# Substitutions in a nanobody designed against an antibiotic biosynthesis monooxygenase

The target was an antibiotic biosynthesis monooxygenase from Actinomycetes, or possibly one domain of it. The site combined a helical surface with neighbouring strands and a connecting loop. All structures and binding effects described here were calculated, and none was measured.

Target sequence: MIVRLWRAAVLTGQELEYDAFARDVSQPMFEQQEGFRGVMFSRSGERCLVITLWADQASLETLAASPRYHETVKRISALIQPETTTEVYEVQGGNLTGTSRTG

Starting nanobody sequence: EVQLVESGGGLVQPGGSLTLSCAASGFTFSNSLMAWYRQAPGKKRELVAYIFDDDVARYMDSVKGRFTISRDNAKNSVYLQMNSLRAEDTAVYYCAKVNLVYMSRYGEYIDYWGQGTLVTVSS

Predicted structure:
């Protein structure tokens, strides 16, 4: 399993638009990708951290070739500073416990 | 195999202009995200600009308004027009095919780099 960490800074005044984009566009886009295992969208003020989980490296390569992903990134790039970082790690162990209490 | 050949570097005075070119082969260029990176002496390699397959471009603040990235999908080429050059623009410039999932400021996950082209801005 692969974890990807993506960091960016939201443009001042675009925080609500970014949050809506993450909820309404980015999340559905990720959820339809083969090998997708989870996403967390998080912010500390303007600083964003998005964590995604993927079955394997091939799943990330499929995402990278996805026209939906390309269009999604192009749209979000208008809401953030151009300086982004990406880190990718192979998961060596651990687990996540339940994230939802109600259906 | 992926091949990227940068050219157009040279010695130029402050305020001058240069156009860098990158000839690409070994992959489907027309649907690829392309970027220019640079490495100044004693510094990390860093992103300068990138361009989507439909010519939408993004620039680091240090070059915005002075540099223009462009592409010609028929020629499998990407270009960097550099205007109003400054001493801090002195670096080896690299073009890169970017996997969008791994794109980052320092290019840590780019798995192929050409030889680059040297730009020296000196009075």
């Amino acid at each position: 399993m692969i974890v990807r960490l993506w960091r960016a800074a939201v443009l001042t005044g675009q925080e609500l638009e970014y949050d809506a984009f993450a909820r309404d566009v980015s999340q559905p886009m990720f959820e339809q990708q083969e090998g997708f295992r989870g996403v967390m969208f998080s912010r500390s003020g303007e600083r964003c951290l998005v964590i995604t989980l993927w079955a394997d490296q091939a799943s990330l390569e499929t995402l990278a070739a996805s026209p939906r992903y390309h269009e999604t990134v192009k749209r979000i790039s208008a809401l953030i500073q151009p300086e982004t970082t990406t880190e990718v790690y192979e998961v060596q162990g651990g687990n996540l416990t339940g994230t939802s209490r109600t259906g | 195999e992926v091949q990227l050949v940068e050219s157009g570097g040279g010695l130029v005075q402050p305020g001058g202009s240069l156009t860098l070119s990158c000839a690409a082969s070994g992959f489907t260029f027309s649907n690829s995200l392309m970027a220019w990176y640079r490495q100044a002496p004693g510094k990390k390699r860093e992103l300068v600009a990138y361009i989507f397959d439909d010519d939408v471009a993004r620039y680091m603040d240090s070059v915005k308004g002075r540099f223009t990235i462009s592409r010609d999908n028929a020629k499998n080429s990407v270009y960097l027009q550099m205007n109003s050059l400054r001493a801090e623009d002195t670096a080896v410039y690299y073009c890169a095919k970017v996997n969008l999932v791994y794109m980052s400021r320092y290019g840590e996950y780019i798995d192929y780099w050409g030889q680059g082209t040297l730009v020296t801005v000196s009075s």

Residues were numbered sequentially along each chain, without an antibody numbering scheme. In the starting model, the binder's CDR2 lay against target Val73, Lys74 and Ser77, while framework Met60 touched target Pro82 and Glu83. CDR3 spanned both the helical surface and the strand carrying target Thr85 to Val88. Each trial was built on and compared with the current lead, initially the starting nanobody.

## Trial 1: R105A

R105A in CDR3 was predicted to boost binding and was carried forward. Binder Arg105 had formed a backbone-to-backbone hydrogen bond with target Thr84. Alanine preserved it and also packed against target Glu83, while binder Arg58 gained contact with target Ala78. A long, charged side chain thus appeared unnecessary at a position held through its main chain.

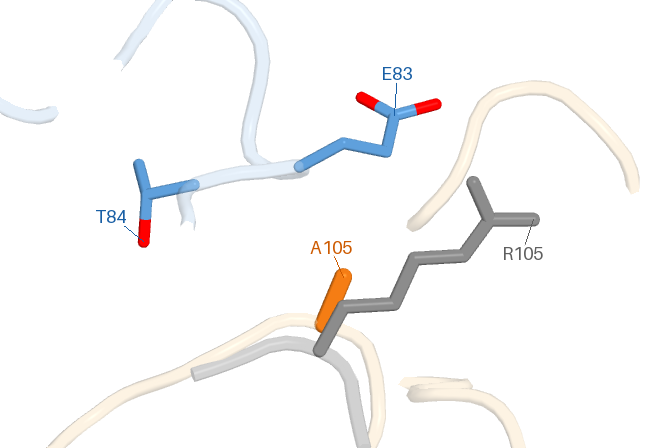
R105A is shown with the old side chain in gray, the new one in orange, and target Glu83 and Thr84 in blue. In every panel, a dashed line is a polar contact in that particular model; some don't hold up in repeat predictions, and the text doesn't count them.

## Trial 2: D55S

With D55S in CDR2, computed binding went down sharply. Binder Asp55 had made no persistent target contact, yet the serine variant could not be placed reliably on the target. The contacts did not explain this, although the aspartate may have supported the shape of its loop.

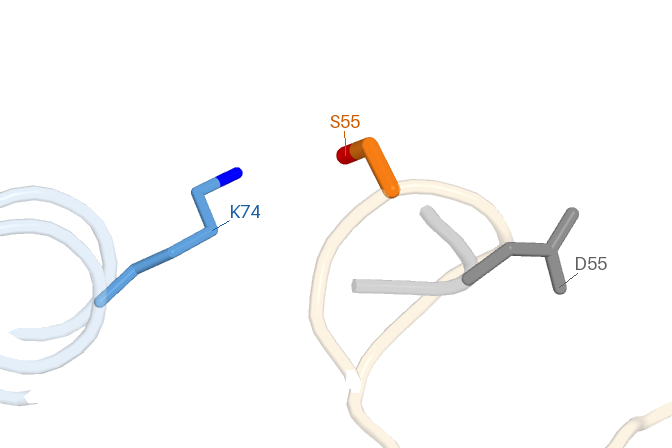
D55S is shown near target Lys74, with the variant superimposed on the earlier design's pose.

## Trial 3: D54N

The calculation strongly disfavored D54N in CDR2. Asparagine still rested against target Lys74 but lacked the salt bridge made by Asp54, and binder Asp53 paired with the lysine instead. Binder Arg58 and Ala105 lost their packing on target Ala78 and Glu83, respectively, so the penalty could not simply be assigned to the missing charge.

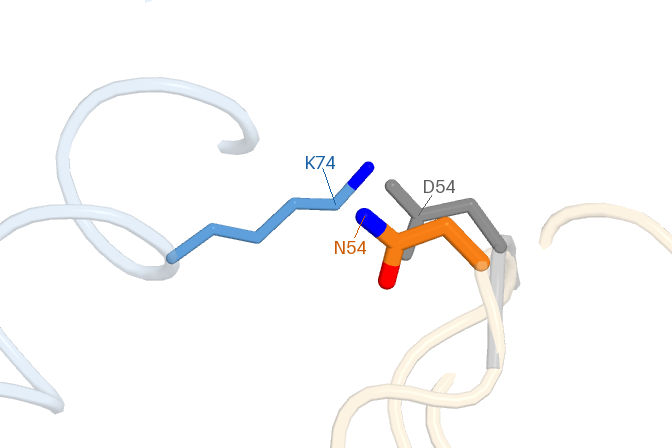
D54N is shown beside target Lys74.

## Trial 4: R58N + L100S

The R58N + L100S variant was predicted to bind much more weakly. In CDR2, Arg58 had hydrogen-bonded to target Ser77 and packed against Ser77 and Ala78, whereas asparagine only grazed Ser77. In CDR3, Ser100 kept the backbone hydrogen bond to target Tyr69 but lost leucine's packing on Tyr69 and His70. Either shortened side chain could have contributed.

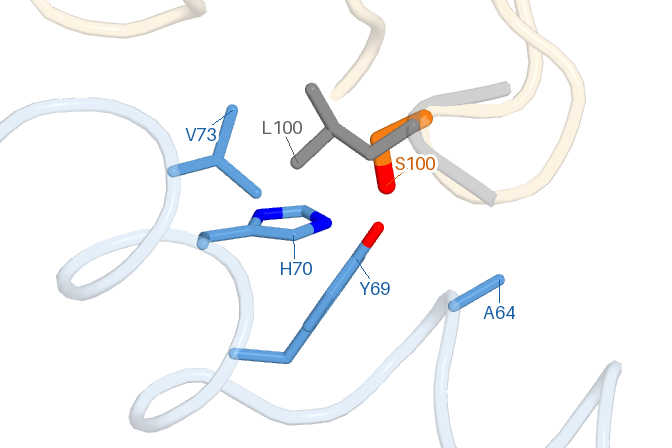
L100S is shown with target Ala64, Tyr69, His70 and Val73.

## Trial 5: M103N

M103N in CDR3 left computed binding essentially unchanged and was not retained. Methionine and asparagine both hydrogen-bonded to target Thr86 through their backbone, which probably explained why such different side chains were interchangeable.

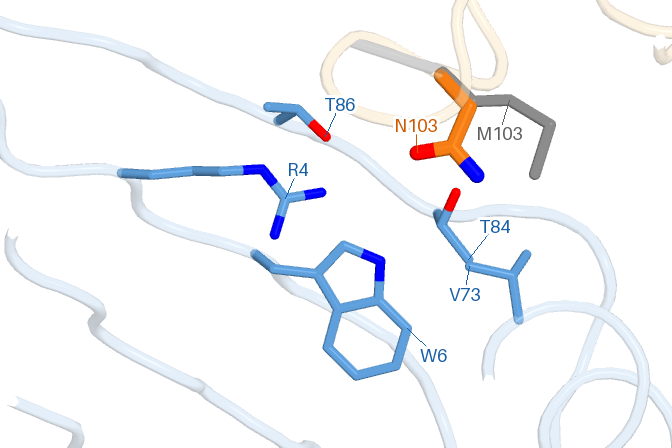
M103N is shown among target Arg4, Trp6, Val73, Thr84 and Thr86.

## Trial 6: V56T + L100P

Computed binding went up with V56T + L100P, and both substitutions joined R105A in the current lead. In CDR2, Thr56 packed against target Lys74 as valine had. Binder Pro100 kept leucine's backbone hydrogen bond to target Tyr69 and its packing on Tyr69 and His70, and also reached Val73. Proline may have stiffened CDR3 while supplying a nonpolar surface, but this trial alone did not separate the two substitutions.

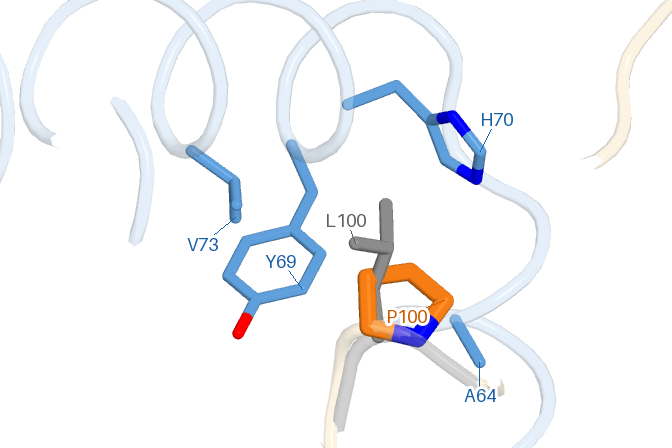
L100P is shown with target Ala64, Tyr69, His70 and Val73.

## Trial 7: M103F

M103F was favored by the calculation and entered the current lead. The residue's own contact, a backbone hydrogen bond to target Thr86, was unchanged. Elsewhere, binder Tyr102 gained a hydrogen bond to target Glu61, and binder Tyr109 packed against target Glu87. The aromatic ring may therefore have acted indirectly, by settling the surrounding loop.

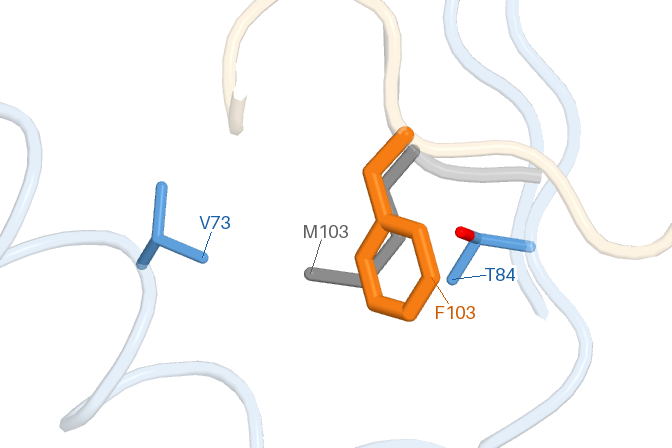
M103F is shown near target Val73 and Thr84.

## Trial 8: F52Q

F52Q in CDR2 was predicted to diminish binding greatly. Binder Phe52 had covered target Val73, Lys74 and Ser77, whereas glutamine touched only Lys74. Binder Arg58 traded a hydrogen bond to target Ser77 and packing on Ala78 for contacts with Ile80 and Pro82, and binder Met60 lost contact with that proline. A broad nonpolar ring seemed to suit this helix face better than a flexible amide.

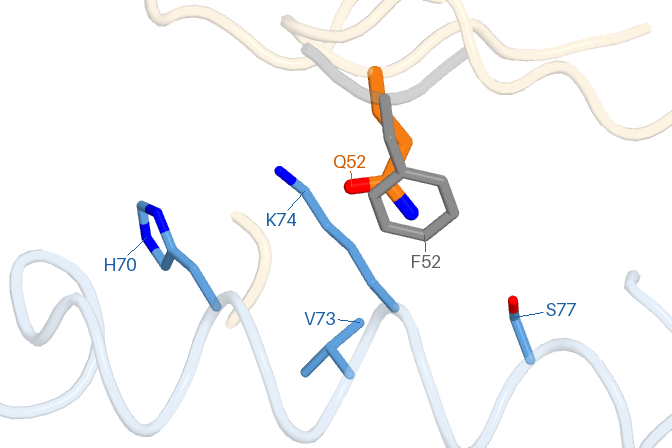
F52Q is shown against target His70, Val73, Lys74 and Ser77.

## Trial 9: D54Y + R58Y

D54Y + R58Y sent computed binding steeply down. Binder Tyr54 had no lasting target contact in place of aspartate's salt bridge and packing with target Lys74. Binder Tyr58 still lay against target Ser77 and Ala78, but its hydrogen bonds went to the backbone of Lys74 and Ala78 instead of to Ser77. The share of each substitution remained unresolved.

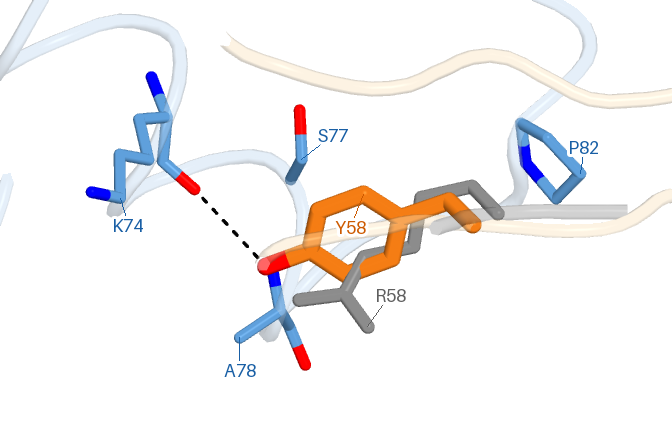
R58Y is shown with target Lys74, Ser77, Ala78 and Pro82.

## Trial 10: Y50M + N99R

Y50M + N99R was heavily disfavored by the calculation. In CDR2, Met50 preserved tyrosine's packing on target Pro82. In CDR3, Asn99 had brushed target Glu61 and Ala64, and arginine found no stable partner. The pose shifted: binder Leu47 and Arg58 gained contacts in the target loop, while binder Pro100 lost packing on target Tyr69 and binder Val101 lost contact with target Arg4 and Leu60. This loosening of CDR3 plausibly caused the decline, though neither substitution was tested alone.

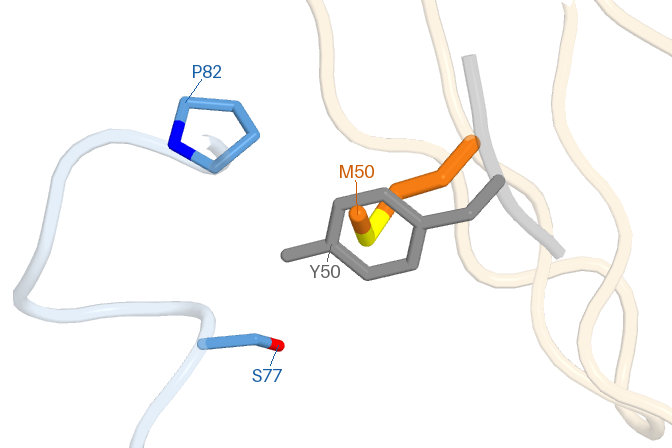
Y50M is shown near target Ser77 and Pro82.

## Trial 11: S104M

The S104M variant, altered in CDR3, was predicted to bind more weakly. Methionine exchanged serine's hydrogen bond to the backbone of target Thr86 for packing on Thr85 and Thr86. Binder Tyr109 lost its contacts with target Glu87 and Val88, and binder Tyr102 its hydrogen bond to target Glu61. The extra bulk apparently disturbed the loop's fit along the strand.

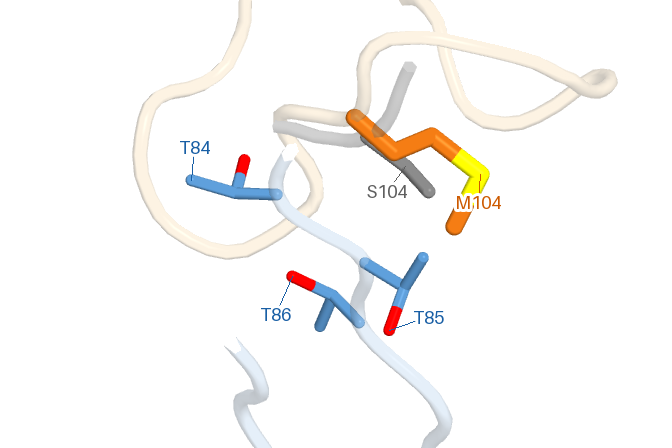
S104M is shown beside target Thr84, Thr85 and Thr86.

## Trial 12: T56V

The reversion T56V made little difference to computed binding, and Thr56 stayed in the current lead. Both residues packed against target Lys74, and the hydrogen bond from binder Tyr102 to target Glu61 disappeared without evident cost. This suggested that L100P had supplied the gain in trial 6, although the background now also included Phe103.

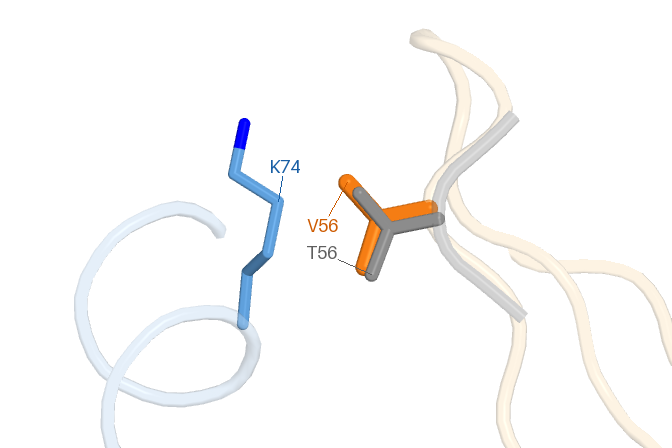
T56V is shown beside target Lys74.

## Trial 13: Y102N

Computed binding went far down with Y102N in CDR3. Tyrosine had hydrogen-bonded to target Gln57 and Glu61 while packing against Val88, bridging helix and strand. Asparagine made only a glancing contact with target Thr86, and binder Val101 lost its packing on target Leu60. The small amide was presumably too short to span the same gap.

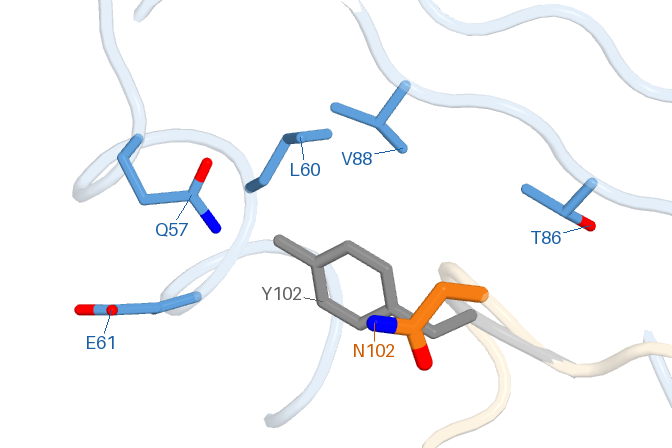
Y102N is shown among target Gln57, Leu60, Glu61, Thr86 and Val88.

## Trial 14: S104R

S104R was predicted to diminish binding severely. Arginine kept a hydrogen bond to the backbone of target Thr86 and added packing there, yet binder Tyr102 and Tyr109 lost the same contacts as with S104M. Together, the two trials suggested that small size mattered here, beyond the ability to form that hydrogen bond.

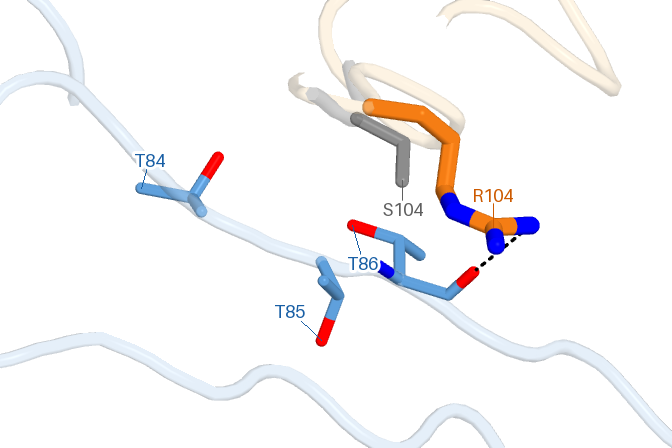
S104R is shown beside target Thr84, Thr85 and Thr86.

## Trial 15: N31Y + P100G

The calculation disfavored N31Y + P100G by a wide margin. In the current lead, CDR1 Asn31 had lightly touched target His70, and binder Pro100 had packed against and hydrogen-bonded to target Tyr69. The variant yielded no dependable binding orientation. Glycine may have made CDR3 too flexible, but an effect of the bulky tyrosine could not be excluded.

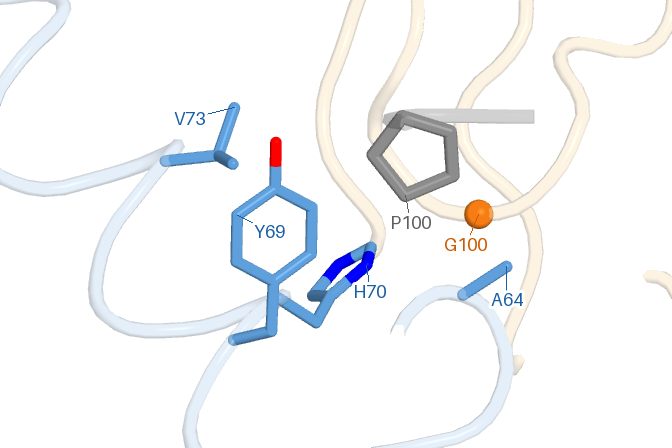
P100G is shown with target Ala64, Tyr69, His70 and Val73, the variant being overlaid on the earlier design's pose.

## Trial 16: D54A

D54A was roughly neutral in the calculation and was not carried forward. Alanine gave up both the salt bridge and the packing with target Lys74, while binder Tyr50 gained a hydrogen bond to the backbone of target Pro82. The salt bridge thus appeared dispensable, and the D54N penalty more likely reflected something particular to asparagine or the accompanying rearrangement.

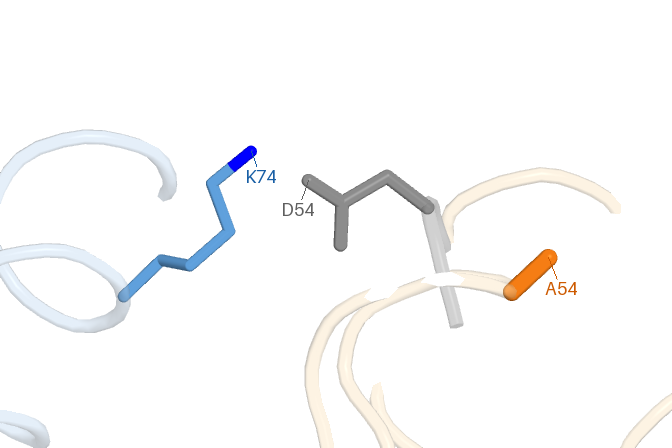
D54A is shown near target Lys74.

## Trial 17: V101Q

With V101Q in CDR3, the nanobody was predicted to bind far more weakly. Valine had nestled among target Leu60, Leu63, Ala64 and Tyr69. Glutamine kept the backbone hydrogen bond to target Arg4 and added hydrogen bonds with Tyr69 and the Leu60 backbone, but lost contact with Leu63. Burying a polar amide in this largely nonpolar patch probably cost more than the new bonds returned.

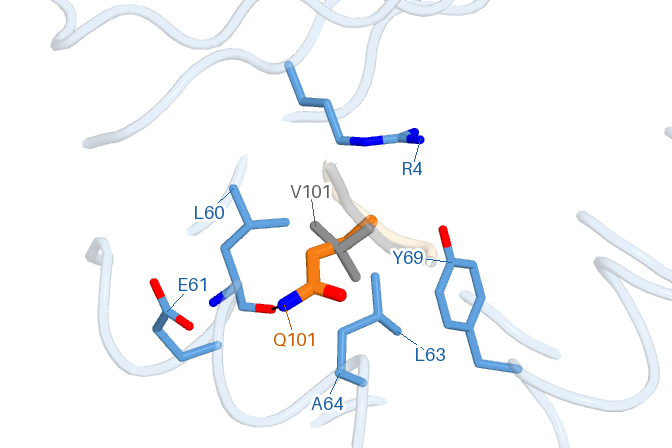
V101Q is shown among target Arg4, Leu60, Glu61, Leu63, Ala64 and Tyr69.

## Trial 18: R58N

R58N alone brought computed binding down. Arginine's hydrogen bonds to target Ser77 and its packing on Ser77 and Ala78 gave way to a marginal contact with Ser77, probably because asparagine lacked the reach. The decline was smaller than for R58N + L100S, suggesting that L100S had added to that loss, although the backgrounds differed.

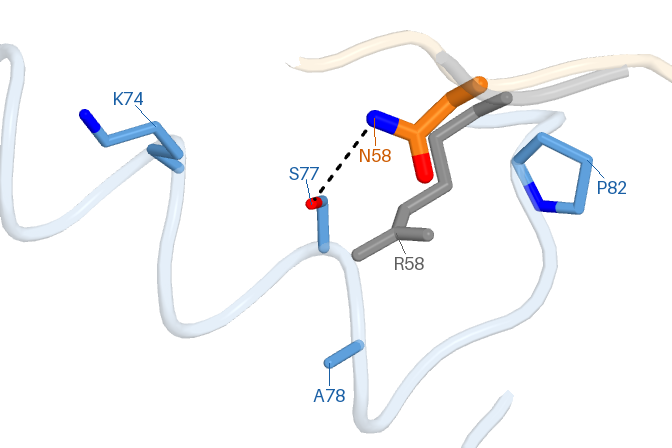
R58N is shown with target Lys74, Ser77, Ala78 and Pro82.

## Final design: V56T + L100P + M103F + R105A

The best design carried V56T + L100P + M103F + R105A. It was predicted to bind much more tightly than the starting nanobody, and its interface was modelled with confidence.

Final sequence: EVQLVESGGGLVQPGGSLTLSCAASGFTFSNSLMAWYRQAPGKKRELVAYIFDDDTARYMDSVKGRFTISRDNAKNSVYLQMNSLRAEDTAVYYCAKVNPVYFSAYGEYIDYWGQGTLVTVSS

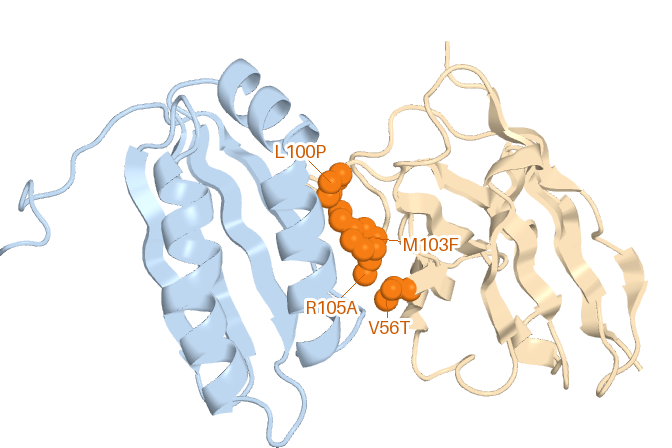
The final complex is shown with the target in pale blue, the binder in pale orange and the side chains that differ from the start as orange spheres.

## What the predictions favored at this site

In CDR3, the predictions favored compact nonpolar residues against the helical surface, with binder Pro100 on target Tyr69 and binder Val101 in the patch around target Leu60 and Leu63. Binder Tyr102 supplied the reach to link helix and strand. Binder positions 103 to 105 and Tyr109 followed target Thr84 to Val88 through hydrogen bonds involving backbone atoms. Here the preferred residues were an aromatic phenylalanine at 103, a small serine at 104 and alanine at 105.

In CDR2, the calculation preferred the Phe52 ring against target Val73, Lys74 and Ser77, and the long, hydrogen-bonding Arg58 at target Ser77. Binder Asp55 was best retained despite having no persistent target contact. Position 56 accepted valine or threonine, and position 54 accepted aspartate or alanine but not asparagine.

The predictions argued against polar amides at binder positions 52 and 101, shortening 58 or 102 to asparagine, and bulk at 104. Added local contacts were no assurance of tighter computed binding, particularly where they put a polar group in a nonpolar patch or came at the expense of neighbouring contacts.